Scientist: The target is the bacterial tRNA threonylcarbamoyladenosine biosynthesis protein TsaE: MVLISKSPEDTIKIGRKFAHILFPNAIVALVGSLGSGKTVFVKGICQGLGITQEVTSPSFALMNVYQNHIVVFHFDFFRLNSLKEIADLGIEEFLFANGISVIEWAEKAKSFLGNDCIWVTIERLPEMEETSKENWRRIKIEGLPEHLKTRFEN

The starting minibinder is: GFTETQQKIIKTKMSIRYAKVLLETTQRQLKEAREAGEPSALVRMYEQTIIDLKAEIKANKALLARLRAQDAAEDKARGVPPSTHPLLQ

Colleague: All structures and outcomes here come from a prediction model and its rating of the interface, with nothing measured in a lab.

Scientist: The first candidate is R17A. The binder's R17 forms a salt bridge with target E93, lies against L89 and hydrogen-bonds to its backbone. What does alanine do?

Colleague: The modelled interaction gets weaker, so the starting design remains the running best. A17 only grazes target L89, and binder Y18 loses contact with target A61. Arginine's reach and positive charge probably both matter here.

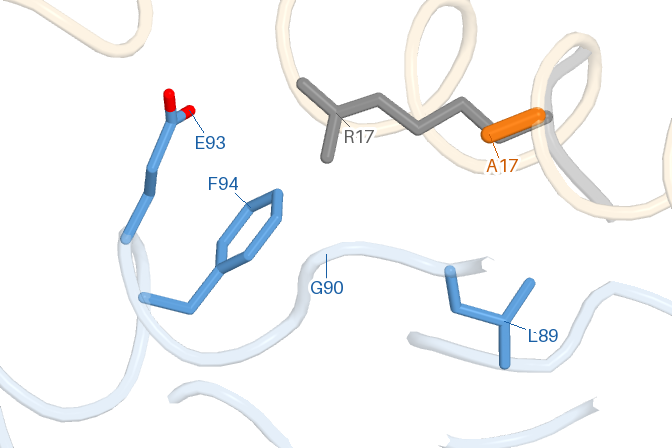
R17A beside target L89, G90, E93 and F94, with the old side chain gray, the new one orange and target residues blue. Here and below, any dashes link polar atoms that lie close in one sampled model; a bond that most other predictions lack is treated as absent in the text.

Scientist: What about K13H+M14V+S15W? Binder K13 has no stable contact, M14 nestles against target L62, M63 and F94, and binder S15 brushes target A61.

Colleague: It scores below the running best and is dropped. H13 stays free, V14 keeps methionine's partners, and W15 rests on target A61. Binder I10 loses target V65, and binder R17 no longer lies against target L89. The shorter valine or bulky tryptophan may shift the helix, but their effects can't be separated.

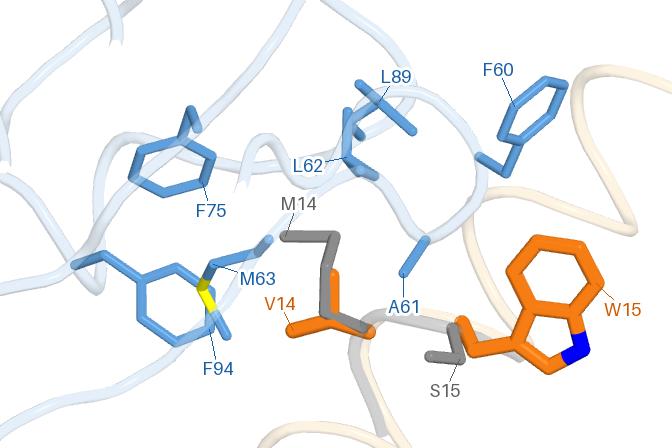
M14V+S15W with target F60, A61, L62, M63, F75, L89 and F94.

Scientist: Binder K11 hydrogen-bonds to target N64. How does K11W fare?

Colleague: It is predicted to bind more weakly and isn't kept. W11 trades that bond for contact with target A61 and a hydrogen bond to the M63 backbone. Salt bridges appear elsewhere, while binder Q7 loses target V65. A slender polar side chain that reaches N64 may suit this spot better.

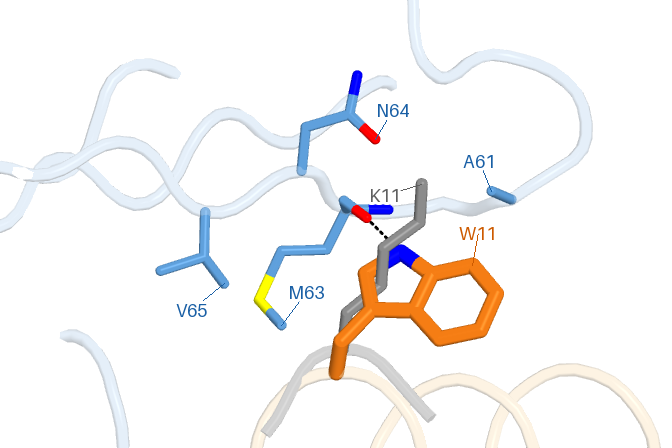
K11W with target A61, M63, N64 and V65.

Scientist: And E38K, at a binder loop position with no lasting target contact?

Colleague: The prediction is essentially unchanged, and E38 stays. Lysine finds no partner either, which probably explains why reversing the charge matters so little.

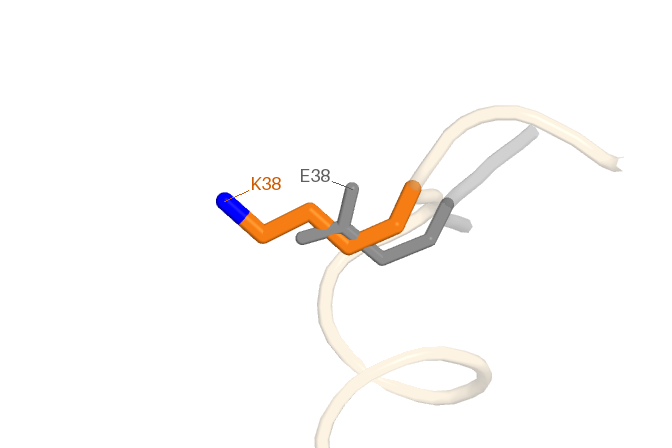
E38K, with no target residue close enough to draw.

Scientist: Binder T25 hydrogen-bonds to target E85. What happens with T25V?

Colleague: This candidate scores below the running best and is set aside. Valine still touches E85, and binder M14 gains target L89. Valine resembles threonine in shape but lacks its hydroxyl, so the likely cost is leaving the carboxylate without that polar partner.

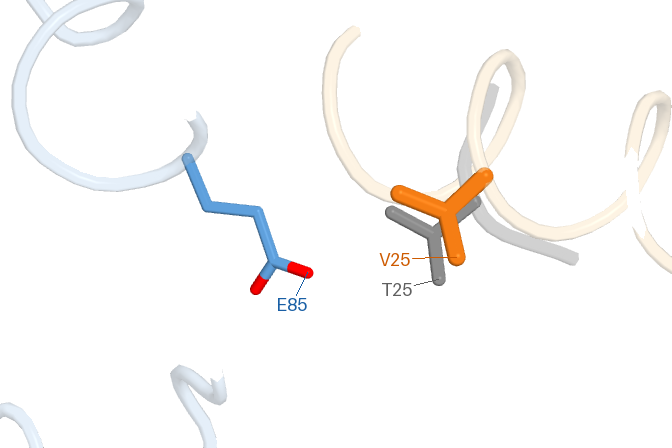
T25V with target E85.

Scientist: T25R replaces the same threonine and its bond to target E85. How does it compare?

Colleague: The modelled interaction gets stronger, and this becomes the running best. R25 forms a salt bridge with target E85, lies along N81 and hydrogen-bonds to the R79 backbone. Binder M14 gains target L89, but it also does so with valine, so arginine's charge and reach are the likelier explanation.

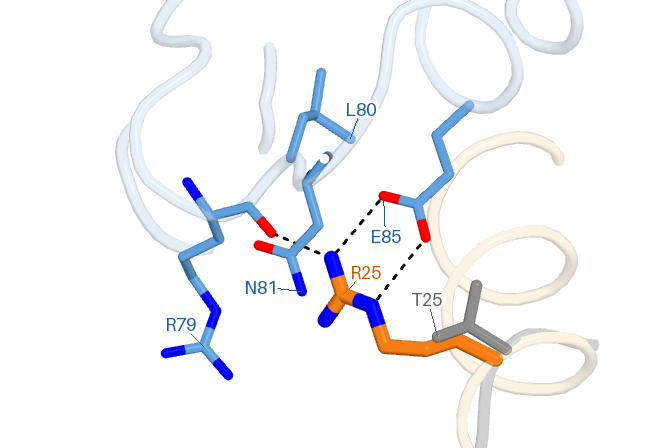
T25R with target R79, L80, N81 and E85.

Scientist: Next is F2H+E4K+M14F. Binder F2 touches target V71 and has a backbone hydrogen bond with Q67. Binder E4 has no stable partner, and M14 sits among target L62, M63, L89 and F94.

Colleague: It scores far below the running best and is discarded. H2 keeps the backbone bond but loses V71, K4 stays free, and F14 adds target F75 and I91. Binder Q7 also loses target V65. The rigid ring at 14 may fit poorly despite touching more, or the lost contacts may be responsible.

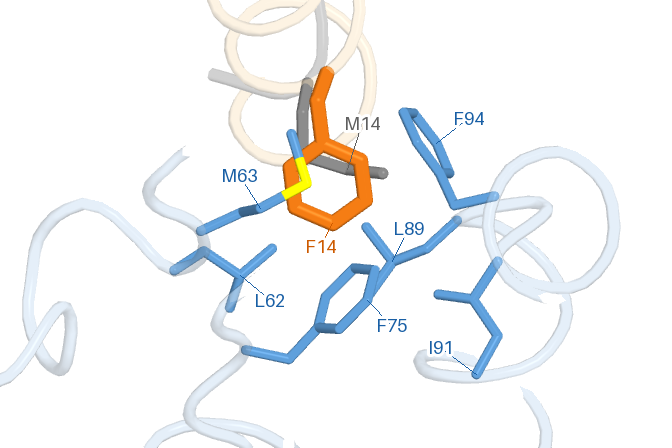
M14F with target L62, M63, F75, L89, I91 and F94.

Scientist: What of F2N+K11T+V21W? Binder F2 meets target Q67 and V71, K11 bonds to target N64, and V21 rests against target E85 and L89.

Colleague: Predicted binding is much weaker, so none of these carries forward. The model can't place the binder reliably, leaving no new contacts to interpret. Tryptophan might crowd valine's space while the shorter residues lose their partners, but that is conjecture.

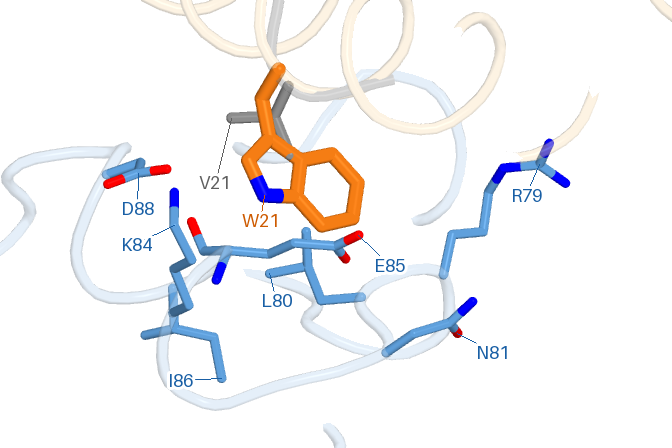
V21W laid onto the earlier design's pose, near target R79, L80, N81, K84, E85, I86 and D88.

Scientist: In the running best, binder I10 leans on target F94. What does I10R do?

Colleague: It weakens the modelled interaction, so isoleucine stays. R10 still touches F94 and hydrogen-bonds to the target E93 backbone. Binder K11 and M14 gain contacts, but F2 loses target V71 and V21 loses target L89. A long, charged side chain beside this hydrophobic patch may disturb the wider fit.

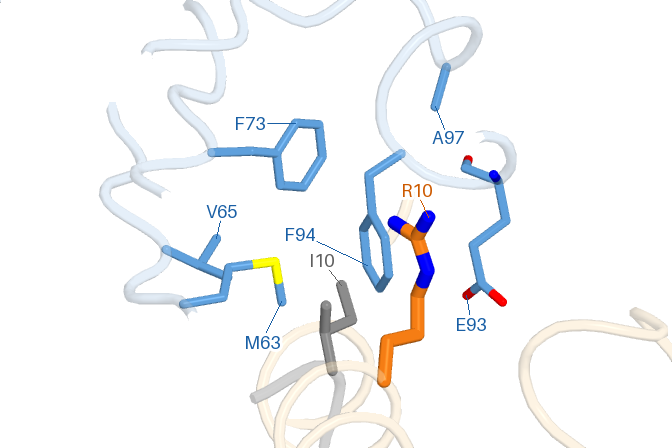
I10R with target M63, V65, F73, E93, F94 and A97.

Scientist: Binder Q7 lies against target V65. How about Q7H?

Colleague: It scores level with the running best and isn't adopted. H7 keeps V65 and both touches and hydrogen-bonds to target Q67, while binder Y18 loses target A61. The gain and loss may offset each other.

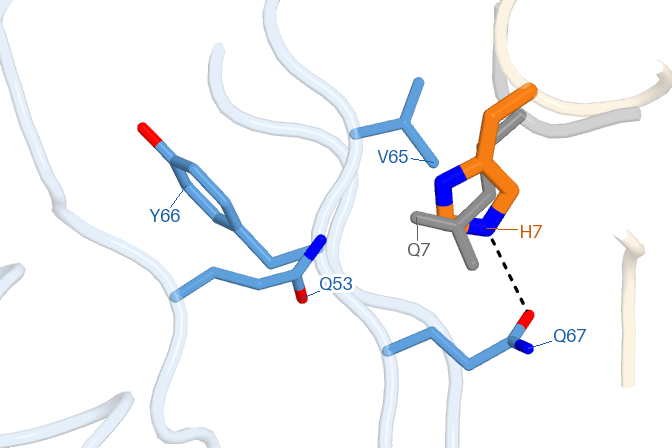
Q7H with target Q53, V65, Y66 and Q67.

Scientist: Now take Q7H+I10K+R25D. Binder Q7 touches target V65, I10 touches target F94, and R25 engages target R79, N81 and E85.

Colleague: The modelled interaction gets far weaker, and the running best stands. No trustworthy binding arrangement emerges. Since Q7H alone is neutral, suspicion falls on the others: aspartate could repel target E85, and lysine puts a charge beside target F94, as I10R does. Neither edit is isolated.

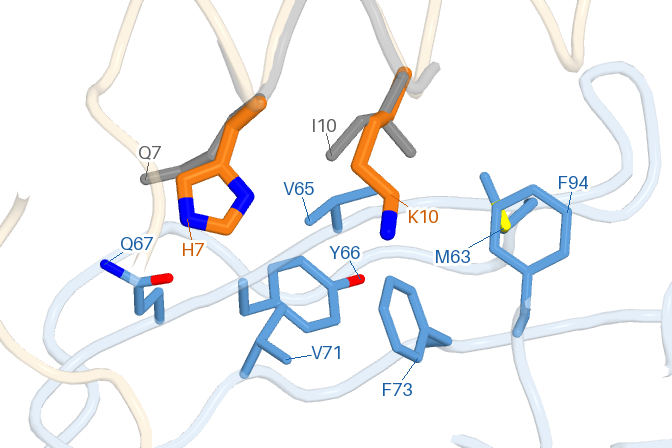
Q7H+I10K laid onto the earlier design's pose, near target M63, V65, Y66, Q67, V71, F73 and F94.

Scientist: And F2Y+Q7L+M45R? Binder F2 contacts target Q67 and V71, Q7 contacts target V65, and M45, in the binder's second helix, has no regular partner.

Colleague: It is predicted to bind more tightly and becomes the running best, carrying all three edits. Y2 keeps the backbone bond and V71 contact and now also rests against Q67. L7 only skims target V65, Q67 and V71, and R45 stays free. Binder K11 gains a hydrogen bond to the target M63 backbone, and binder H85 meets target A97. A snugger fit for tyrosine is plausible, but no single edit can take the credit.

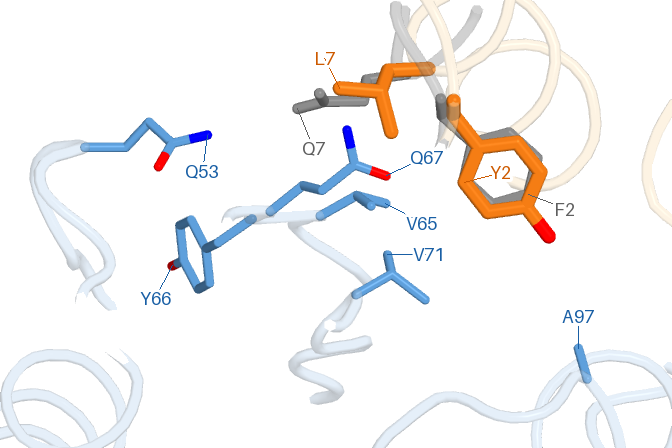
F2Y+Q7L with target Q53, V65, Y66, Q67, V71 and A97.

Scientist: Q29, in the binder's first helix, makes no consistent target contact. Does Q29E matter?

Colleague: Predicted binding holds steady, and glutamine stays. The glutamate also goes unpaired with the target, so its charge is probably too remote to count.

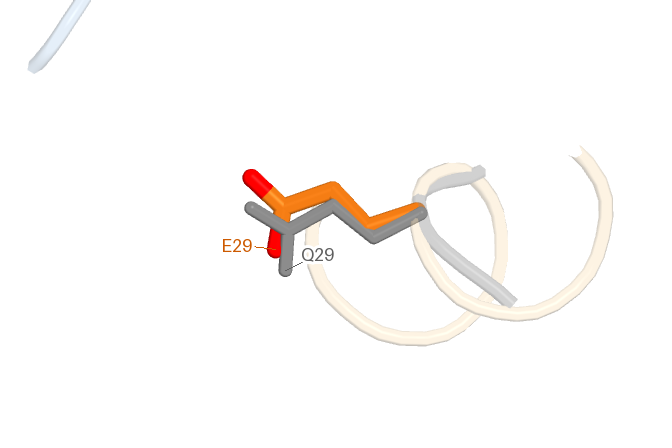
Q29E, with no target residue near enough to show.

Scientist: What about P81A, in a binder loop where the proline has no settled target contact?

Colleague: It scores about the same and isn't retained. Alanine doesn't engage the target either, and the modelled interface seems not to need proline's stiffness here.

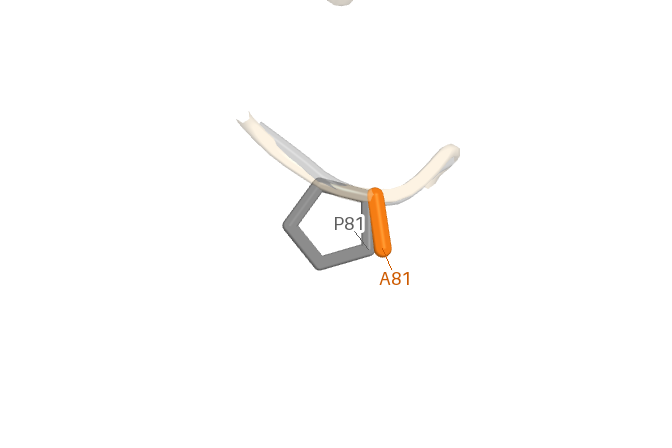
P81A, with no target residue within drawing range.

Scientist: S15Q+K58A+S83D changes the binder's first helix, second helix and a loop. None of these residues holds a target contact in the running best. What follows?

Colleague: There is no appreciable change in the prediction, so the running best stays. Q15 hydrogen-bonds to the target A61 backbone, while A58 and D83 remain free. The new bond may merely replace one to water.

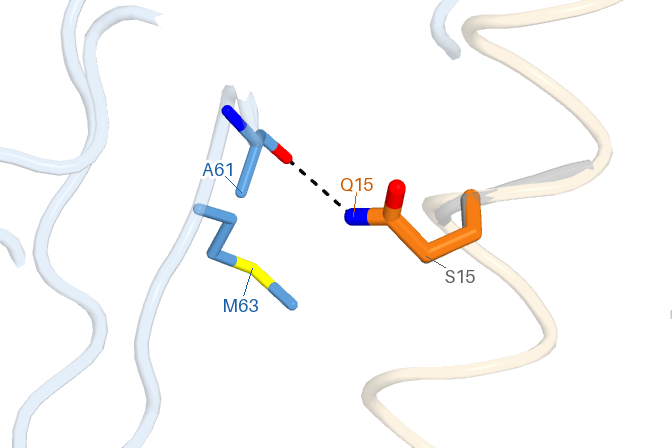
S15Q with target A61 and M63.

Scientist: Binder G1 just brushes target Q67. What does G1M bring?

Colleague: The modelled interaction is about as strong as before, and glycine is kept. M1 spreads over target Q67, N68 and H69. Contacts from a potentially mobile chain end may be worth little.

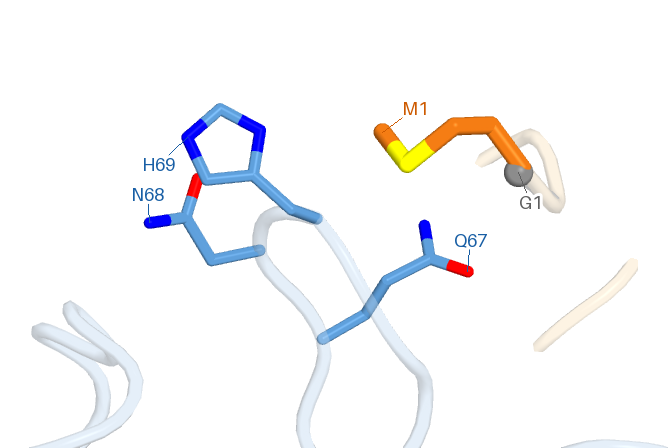
G1M with target Q67, N68 and H69.

Scientist: How does Q48R+T49N+L63E do? All three sit in the binder's second helix without stable target contacts.

Colleague: It roughly ties with the running best and isn't taken forward. The new residues also stay off the target. Binder H85 loses target A97, suggesting that this contact is dispensable.

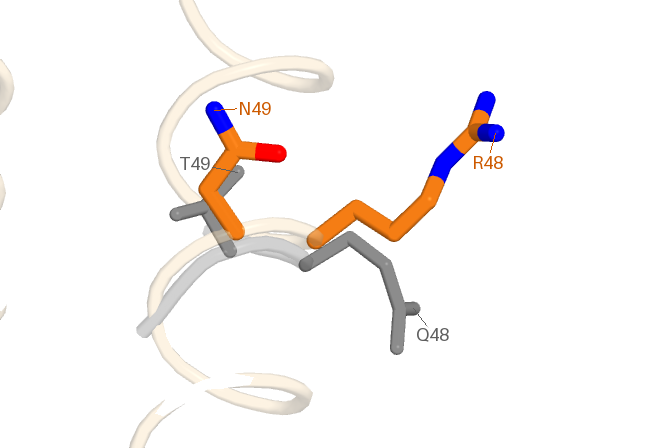
Q48R+T49N, with no target residue close enough to appear.

Scientist: Which design is best overall?

Colleague: The one carrying F2Y+Q7L+T25R+M45R, which scores above the start and has a confidently predicted interface: GYTETQLKIIKTKMSIRYAKVLLERTQRQLKEAREAGEPSALVRRYEQTIIDLKAEIKANKALLARLRAQDAAEDKARGVPPSTHPLLQ

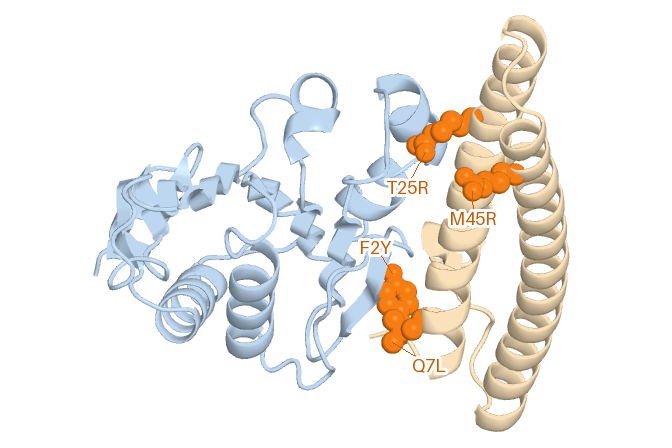
The whole final complex, with the target pale blue, the binder pale orange and side chains that differ from the start as orange spheres.

Scientist: So what does this target want from a binder?

Colleague: The predictions favor a helix with a hydrophobic face flanked by long polar side chains. Binder I10, M14, Y18 and V21 cover the target patch around L62, M63, L80, L89 and F94. From a loop, binder L87 adds contact around target F73 and F94, though neither it nor Y18 is tested by an edit.

Around that face, they favor arginine at binder position 17 for target E93 and the nearby backbone, arginine at 25 for target E85 and the R79 backbone, and lysine at 11 for target N64. Tyrosine at 2, against target Q67 and V71, and flexible methionine at 14 also look suitable, although that evidence comes from combined edits.

Edits away from the interface, and extra contacts at its rim, generally leave predicted binding unchanged. The predictions argue against trimming binder R17, putting tryptophan at 11, placing a positive charge at 10, or facing target E85 from position 25 with a nonpolar side chain or, probably, an acidic one.